# What does the Nudix protein YjhB ask of a minibinder?

The residue that gives this site its character is a leucine, exposed on a helix of the target and flanked by an isoleucine, with charged side chains nearly all around. A binder here has to cover a small greasy patch and also answer the acids and bases at its edges. The target is ADP-ribose pyrophosphatase YjhB from Kitasatospora, a member of the Nudix family, whose enzymes typically cleave nucleoside diphosphates linked to another group. The binder is a 77-residue helical minibinder.

Structures and binding effects alike were computed, not measured in any experiment.

Target sequence: MHPNPLMPNPPARRVGGVVIAFNEAGDVLMVDPNYKDGWILPGGSAEKDEAPNEAAARHLLIETGLVLDLWELVAVDYAPVGEYPEGLNFVFNGGILKARQVDRIKTGEHLNGHRFVPMTELHEYAQPYQRQRIGQAWEARRDGKGLPLLIKGEPVG

Starting binder: SIVEAIAEAFDMDDEQARKLARLFKMLRRPIKKLLTAGGPPPDPDDDDGDPSRSELISAIAMVLRAIYQFMMDLAED

Co-folded model of the target and the binder:
């Protein structure tokens, strides 16, 4: 089937999935990639025919060894075009990890490490857009304010 | 399918079988990429290049480890 000439190829958008997970102390699981400044949430880009929650689960497994059922969307973070392609990051609730799950974490090859970061210390580890993404998603869920839409971590409303 | 055969052999409930199916699905693309060339698409917030063969092998190993652990946890329960 050829595209309709009156409907040109619409612009593609990258889709990513990331995970906010906590230990029992309420600290956020973060990873330190060797290819990026600062600590980030586990996750990454979806491939062809892969839903955002599937991508989040796959990257989480590859990066940390964790196997989680990621069904609860807690934010969508839009990245406008710039040096990198325009895209959407879907942020999922990973829940509270049990001690046995935390003990089994194994950092993926391309990461320098993982760390559980207290919410009050995110600014020491994460770039501002990562810190805002985590904070806005968590606060909206905690307060029952619905699903926030973000632009590089900044709320639209 | 092999997932269905394993699930039946181990008397898995539907939730367990779905978990196993998701884990096996995660093997398909990195194995295909290792055999043909190429890697996962980059993170939208990230400008990293394509994964190396070493990274693909590591990803496959992580998935296999998760499958093994999943099966061992079933035996314990």
């Amino acid at each position: 089937m050829h595209p309709n000439p009156l409907m040109p190829n619409p612009p593609a958008r990258r889709v990513g999935g990331v995970v906010i997970a906590f230990n029992e102390a309420g600290d956020v699981l973060m990873v330190d990639p060797n290819y990026k400044d600062g600590w980030i949430l586990p996750g990454g880009s979806a491939e062809k025919d892969e839903a955002p929650n599937e991508a989040a689960a796959r990257h989480l497994l590859i990066e940390t060894g964790l196997v989680l059922d990621l069904w609860e969307l807690v934010a969508v973070d839009y990245a406008p075009v710039g040096e990198y392609p325009e895209g959407l990051n879907f942020v999922f609730n990973g829940g509270i990890l049990k001690a046995r799950q935390v003990d089994r974490i194994k950092t993926g090859e391309h990461l320098n490490g993982h760390r559980f970061v207290p919410m009050t210390e995110l600014h020491e580890y994460a770039q501002p857009y990562q810190r805002q993404r985590i904070g806005q998603a968590w606060e909206a869920r905690r307060d029952g304010k619905g699903l926030p839409l973000l632009i590089k971590g900044e709320p639209v409303g | 399918s092999i997932v269905e055969a394993i699930a039946e052999a181990f008397d898995m409930d539907d939730e367990q079988a779905r978990k196993l199916a998701r884990l096996f699905k995660m093997l398909r693309r990195p194995i295909k990429k290792l055999l043909t060339a190429g890697g996962p698409p980059p993170d939208p917030d990230d400008d990293d290049g394509d994964p190396s063969r070493s990274e693909l092998i590591s990803a496959i190993a992580m998935v296999l480890r998760a499958i093994y652990q999943f099966m061992m946890d079933l035996a314990e329960d």

The leucine is the target's Leu61, and its neighbor is Ile62. In the starting model, the binder's second helix set Met26 against Leu61, while Lys25 and Lys33 paired with the target's Glu54 and Glu47. The third helix added Val63 and Ala66 on Leu61, and its Asp73 and Glu76 faced the target's Arg100 and Arg104. Each design below was compared with the baseline, meaning the best design up to that point.

## 1. Pro40 to Ile

Once Pro40 to Ile was in the sequence, affinity was predicted to be far lower than the baseline's, so the edit was dropped. Pro40 sits in the binder's loop between helices 2 and 3 and had no lasting contact with the target. With Ile40, the model no longer settled on a reliable way of docking. The contacts don't explain the size of the drop, since none were there to lose.

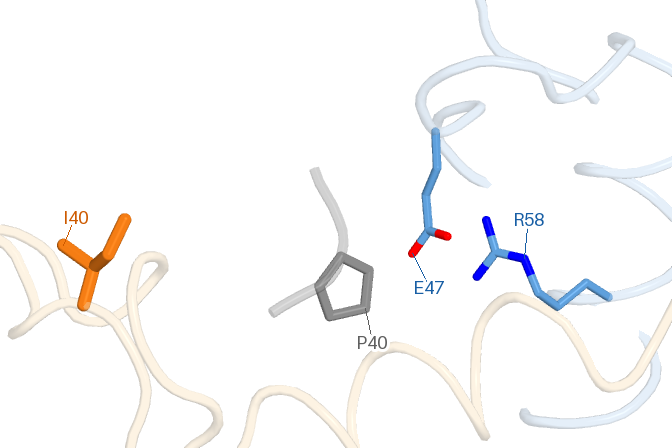
Close-up of Pro40 to Ile, with the old side chain in gray, the new one in orange and the target's Glu47 and Arg58 in blue, the variant laid onto the earlier design's pose. Here and below, any dashes link polar atoms that lie close in one sampled model; the discussion ignores those that don't recur across predictions.

## 2. Met26 to Val

With Met26 to Val in place, predicted binding was about the same as for the baseline, which stayed as it was. Met26, on helix 2, had lain against the target's Ala57, Arg58 and Leu61. The shorter Val26 kept Arg58 and Leu61 but lost Ala57, probably because it is smaller. The pose also shifted: the binder's Met62 picked up the target's Thr64, while Arg29 lost its hydrogen bond to the backbone of Lys48 and Ala66 came away from Leu61.

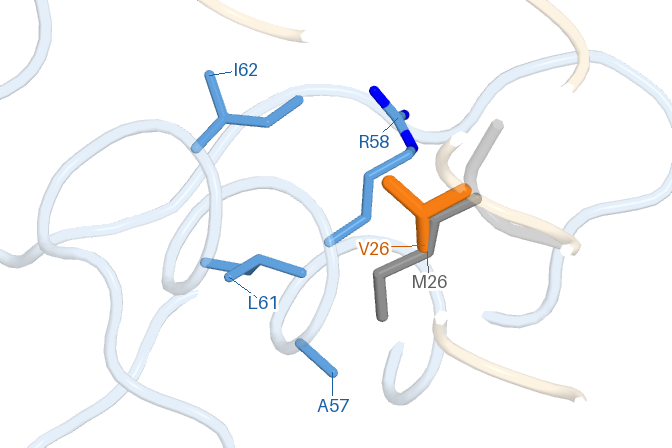
Close-up of Met26 to Val, with the target's Ala57, Arg58, Leu61 and Ile62.

## 3. Gln69 to Arg

Gln69 to Arg left the binder's predicted hold on the target much looser than the baseline's, and it was not kept. Gln69 is on helix 3, where it made only marginal contact with the target's Arg104. No trustworthy pose came back for Arg69, so its new contacts can't be read. A likely reason is charge: the edit put a positive side chain where the nearest target residue was already positive.

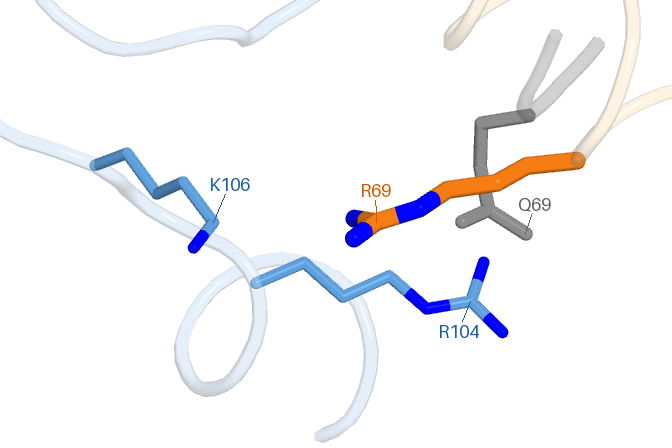
Close-up of Gln69 to Arg, with the target's Arg104 and Lys106.

## 4. Pro44 to Asp

Where Pro44 to Asp was made, this binder's computed affinity slipped, and the baseline stood. Pro44 is in the same loop as Pro40, between two aspartates, and it too had no steady partner on the target. The edit added another negative charge to an acidic stretch, and the modelled docking became uncertain. Nothing in the contacts accounts for the loss.

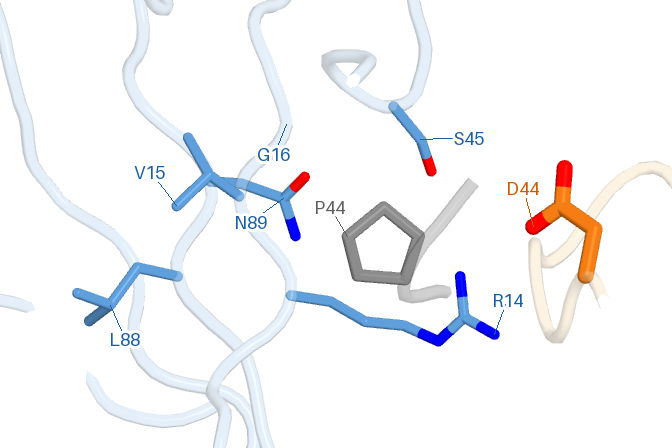
Close-up of Pro44 to Asp, with the target's Arg14, Val15, Gly16, Ser45, Leu88 and Asn89, the variant laid onto the earlier design's pose.

## 5. Leu23 to Phe, Lys25 to Arg and Arg65 to Leu

There was reason to expect that Leu23 to Phe, Lys25 to Arg and Arg65 to Leu together made binding to the target far weaker, and none was carried forward. In the baseline, Leu23 lay on the target's Val67 and Lys25 formed a salt bridge with Glu54. On helix 3, Arg65 hydrogen-bonded to the backbone of Arg104 and rested against Lys106. The variant gave no dependable pose. Leucine's side chain cannot hydrogen-bond, so the change at position 65 may have contributed, but the three edits can't be separated.

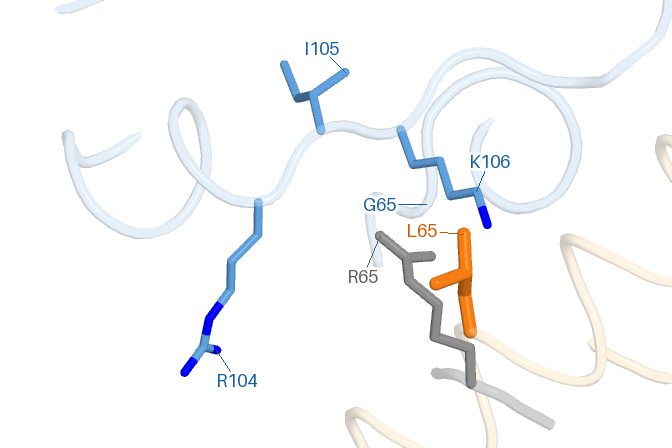
Close-up of Arg65 to Leu, with the target's Gly65, Arg104, Ile105 and Lys106, the variant laid onto the earlier design's pose.

## 6. Pro44 to Asp and Asp73 to Met

This design paired Pro44 to Asp with Asp73 to Met. The binder was predicted to bind more weakly than the baseline, which remained in place. Asp73, near the end of helix 3, had formed salt bridges with both Arg100 and Arg104 of the target. Methionine has no charge to offer them, which may have hurt. Still, Pro44 to Asp had already looked weaker by itself, and the model was again unsure of the pose, so the blame can't be divided.

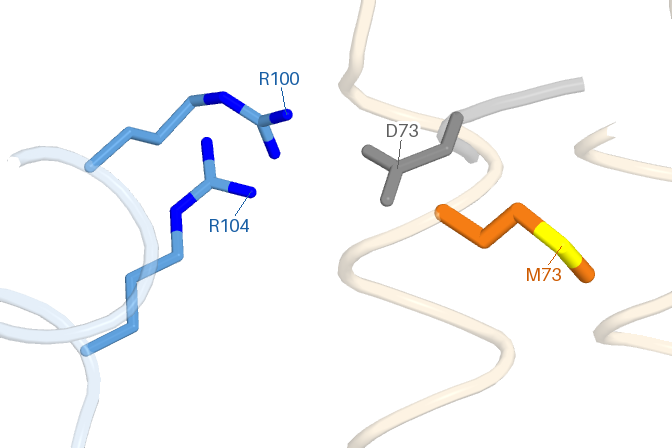
Close-up of Asp73 to Met, with the target's Arg100 and Arg104.

## 7. Asp45 to Gly

Once Asp45 to Gly was in the sequence, affinity was predicted to be essentially unchanged, and the baseline was kept. Asp45 is a loop residue with no steady contact on the target, and Gly45 had none either. With no partner gained or lost at this position, a neutral result is unsurprising.

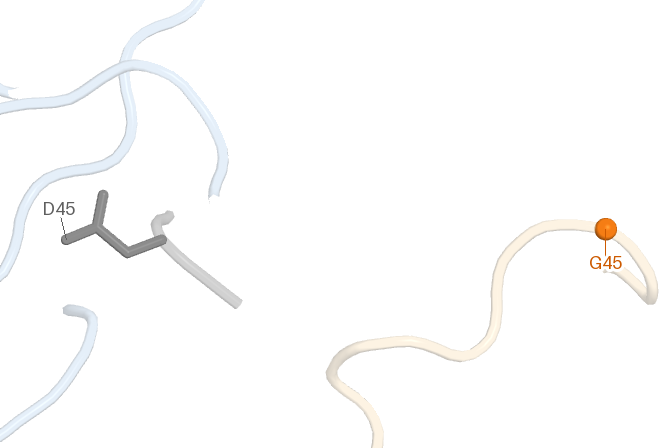
Close-up of Asp45 to Gly, with the old binder laid onto the new pose and no target residue close enough to be drawn.

## 8. Met26 to Ile

With Met26 to Ile in place, binding to the target was predicted to be stronger than for the baseline, so Ile26 was carried forward. Like Val26 before it, Ile26 kept Arg58 and Leu61 and gave up Ala57. Nearby, the binder's Arg29 reached the target's Glu50, though it also came close to the like-charged Arg58 and lost its hydrogen bond to the backbone of Lys48. Isoleucine is bulkier than valine, and that extra greasy surface may be what separated the two, but the contacts don't settle it.

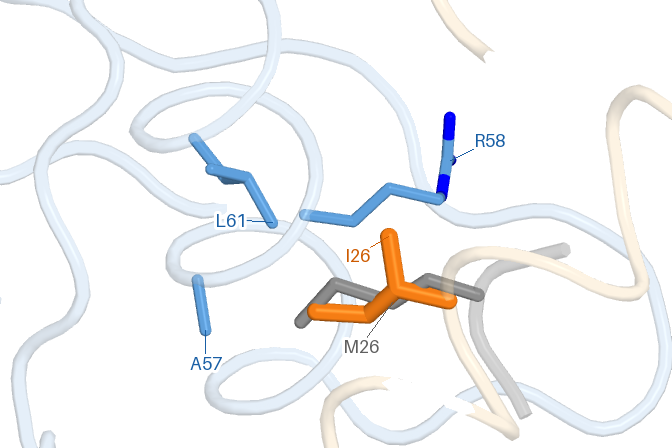
Close-up of Met26 to Ile, with the target's Ala57, Arg58 and Leu61.

## 9. Lys25 to Asp, Met62 to Gln and Ala66 to Lys

Lys25 to Asp, Met62 to Gln and Ala66 to Lys together left the binder's predicted hold on the target much looser than the baseline's, and all three were dropped. Lys25 lost its salt bridge with Glu54, as expected when its charge was reversed. Met62 had covered the target's Ile62, Thr64 and Lys106, whereas Gln62 had only faint contacts. Lys66 left Leu61 for Val67. The pose moved as well, and Lys19 and Leu23 lost Val67 while Ile26 lost Arg58. New contacts from Pro51 to Ile62 and from Ser52 to Glu109 did not make up for this in the prediction. No single edit can be blamed.

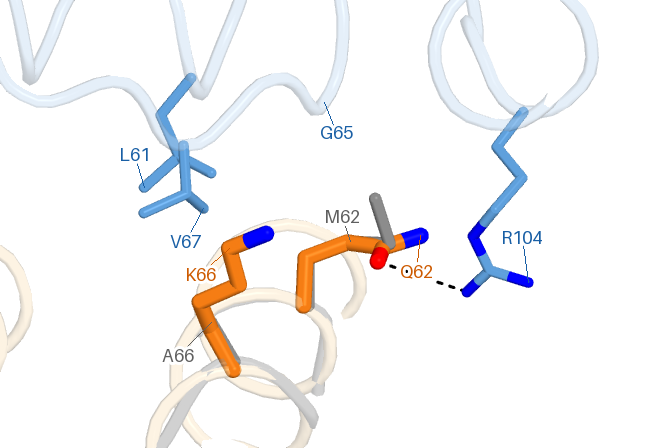
Close-up of Met62 to Gln and Ala66 to Lys, with the target's Leu61, Gly65, Val67 and Arg104, the old binder laid onto the new pose.

## 10. Lys33 to Met and Ile57 to Ala

Where Lys33 to Met and Ile57 to Ala were made, this binder's computed affinity slipped, and neither edit was kept. Lys33, at the far end of helix 2, had a salt bridge with the target's Glu47; Met33 had no steady contact. Ile57, on helix 3, touched nothing on the target before or after its change to alanine. The missing positive charge is a plausible cause, though the pose shifted and the edits came as a pair.

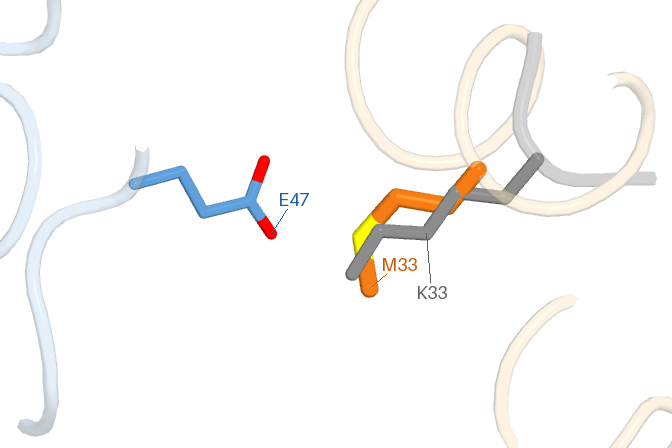
Close-up of Lys33 to Met, with the target's Glu47.

## 11. Arg22 to Leu

There was reason to expect that Arg22 to Leu made binding to the target stronger, and Leu22 joined the baseline. On helix 2, Arg22 had only grazed the target's Asp69. Leu22 instead lay against Glu54 and Ala57, and a nonpolar side chain is a sensible match for that alanine. Elsewhere, the binder's Arg18 gained a salt bridge with Asp69 and a contact with Trp71, and Glu15 came up against Asp69. There were costs on helix 3: Ser58 left Glu109, Ala59 left Ile62 and Met62 left Lys106.

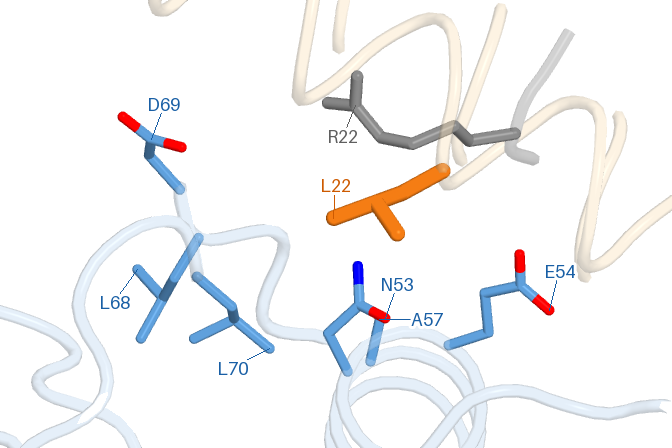
Close-up of Arg22 to Leu, with the target's Asn53, Glu54, Ala57, Leu68, Asp69 and Leu70.

## 12. Leu23 to Ile, Gln69 to Leu and Leu74 to Val

This design combined Leu23 to Ile, Gln69 to Leu and Leu74 to Val. The binder was predicted to bind more strongly than the baseline, and all three edits were carried forward. The edited positions kept their partners: Ile23 stayed on Val67, Leu69 stayed on Arg104, and Val74, like Leu74, touched nothing. The gains appeared elsewhere, with Arg29 hydrogen-bonding to the backbone of Asp49, and Ser54 and Ser58 each hydrogen-bonding to Glu109. Glu15 also moved away from the like-charged Asp69, though Arg18 lost Trp71. Which edit mattered can't be told.

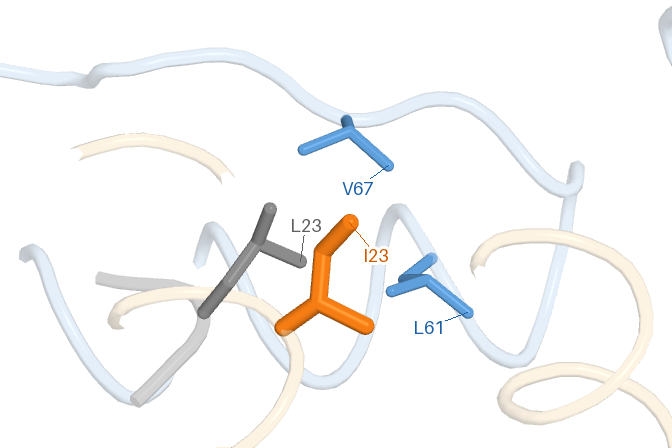
Close-up of Leu23 to Ile, with the target's Leu61 and Val67.

## 13. Lys33 to Asn

Once Lys33 to Asn was in the sequence, affinity was predicted to be lower, and Lys33 stayed. Asn33 still reached the target's Glu47, but through a hydrogen bond rather than a salt bridge. Since this edit was made alone, it suggests that the acid at Glu47 is better met by a full positive charge than by a merely polar group.

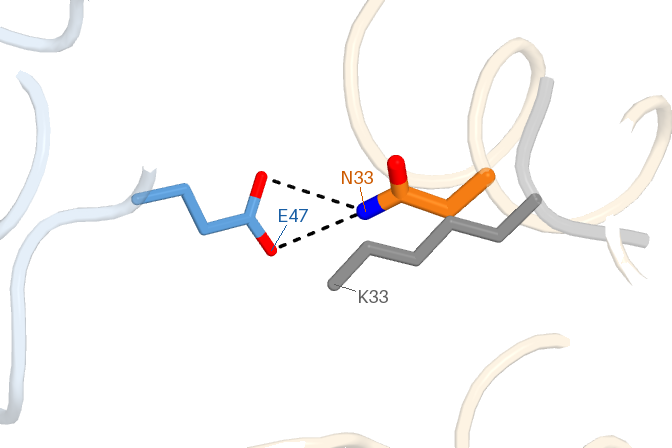
Close-up of Lys33 to Asn, with the target's Glu47.

## 14. Ala59 to Glu and Ile67 to Leu

With Ala59 to Glu and Ile67 to Leu in place, binding to the target was predicted to be stronger than for the baseline, and both were carried forward. Glu59, on helix 3, lay against the target's Ile62 just as Ala59 had, and position 67 made no steady contact either way. The pose shifted so that Met62 gained Leu61 and Gly65. Against that, Arg65 came close to the like-charged Lys106, Arg29 lost the backbone of Asp49, and both Ser54 and Ser58 lost contacts with Glu109. The better packing of Met62 may have helped, but the contacts don't make a clear case, and the two edits weren't separated.

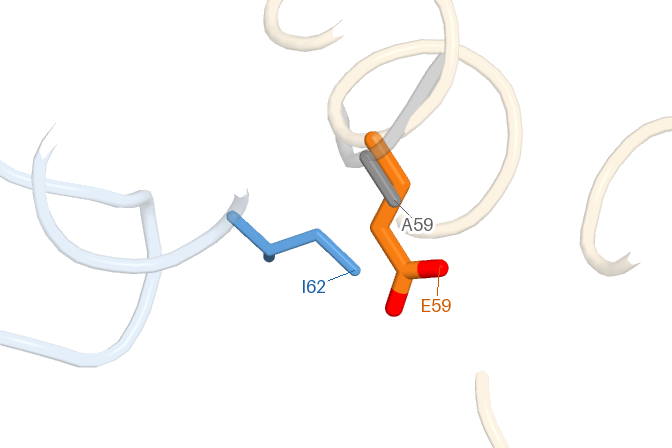
Close-up of Ala59 to Glu, with the target's Ile62.

## 15. Arg18 to Lys and Lys25 to Ser

Arg18 to Lys and Lys25 to Ser left the binder's predicted hold on the target as it was, and the baseline did not change. Lys18 kept the salt bridge with Asp69, as its positive charge would allow. Ser25 lost the one with Glu54. Arg29 regained its hydrogen bond to the backbone of Asp49 and Ser58 settled against Glu109 again, which may have offset that loss.

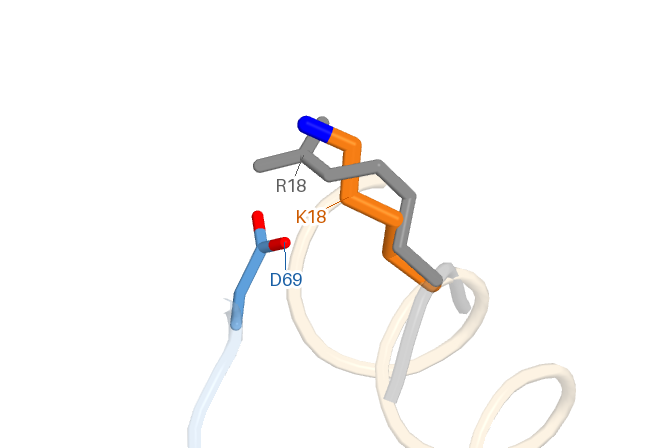
Close-up of Arg18 to Lys, with the target's Asp69.

## 16. Ile26 to Phe, Leu69 to Arg and Glu76 to Gln

Where Ile26 to Phe, Leu69 to Arg and Glu76 to Gln were made, this binder's computed affinity fell sharply, and none was kept. Phe26 held Arg58 and gained Ala57 but lost Leu61. Arg69 still lay along Arg104, now with two positive charges close together. Gln76, without glutamate's charge, lost the salt bridge with Arg100 and hardly reached it. The pose shifted too, costing Met62 its contact with Leu61. Repulsion at position 69 is a reasonable suspect, since arginine had also looked poor there alone, but the shares can't be assigned.

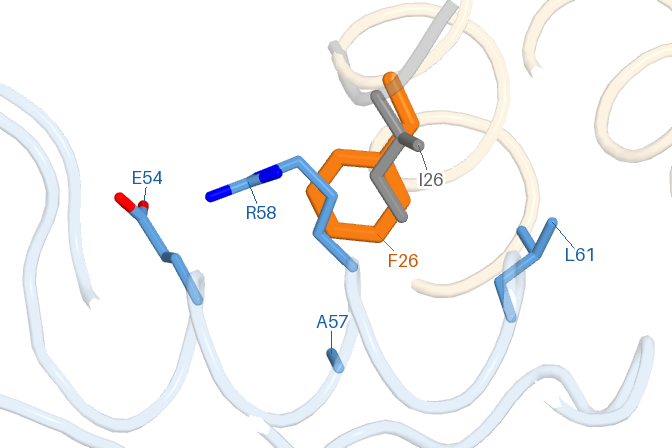
Close-up of Ile26 to Phe, with the target's Glu54, Ala57, Arg58 and Leu61.

## 17. Val63 to Ile and Asp73 to Asn

There was reason to expect that Val63 to Ile and Asp73 to Asn made binding to the target weaker, and the baseline stood. Ile63 stayed on Leu61, as Val63 had. Asn73 traded salt bridges with Arg100 and Arg104 for a hydrogen bond to Arg100 alone. The lost negative charge is the likelier cause, though the edits were not tested apart.

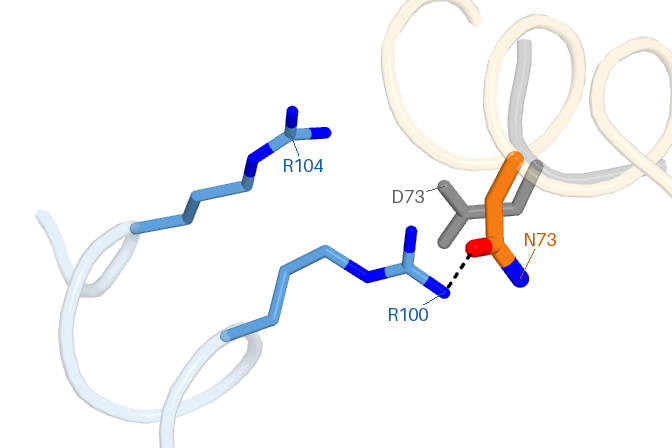
Close-up of Asp73 to Asn, with the target's Arg100 and Arg104.

## The best design overall

The best design was the one that added Glu59 and Leu67, on top of Ile26, Leu22, Ile23, Leu69 and Val74. Its predicted binding was far stronger than the starting binder's, with a confident modelled interface.

Final binder: SIVEAIAEAFDMDDEQARKLALIFKILRRPIKKLLTAGGPPPDPDDDDGDPSRSELISEIAMVLRALYLFMMDVAED

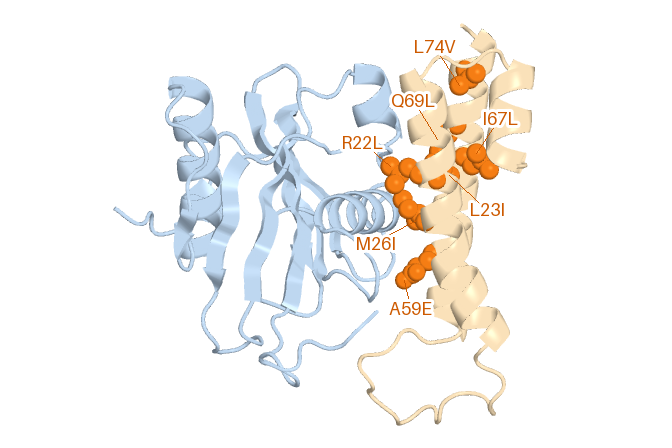
The whole final complex, with the target in pale blue, the binder in pale orange and the side chains that differ from the start as orange spheres.

## What this target wants from a binder

The predictions favor a greasy center. Binder positions 26, 62, 63 and 66 cover the target's Leu61 and its surroundings. At 26, isoleucine did best, valine matched the original methionine, and phenylalanine appeared only in a losing group. Polar or charged replacements at 62 and 66 also appeared only in a losing group, so keeping those two nonpolar is sensible but less certain. Leucine at 22 is the clearest gain on the edge near Ala57, while a nonpolar residue at 23 suits Val67.

Around that center, charge should be matched. Position 33 wants lysine for Glu47, since asparagine alone was predicted to be worse. Position 18 can apparently be arginine or lysine opposite Asp69. Lysine at 25 pairs with Glu54, yet serine there was tolerated alongside another edit, so that contact may be less critical. Acids at 73 and 76 suit Arg100 and Arg104, with support only from grouped edits, and the same caution applies to keeping arginine at 65.

Avoid arginine at 69, beside the target's Arg104; leucine there was part of an improved group. Leave Pro40 and Pro44 alone as well: each single edit was predicted to weaken binding, although neither proline touches the target.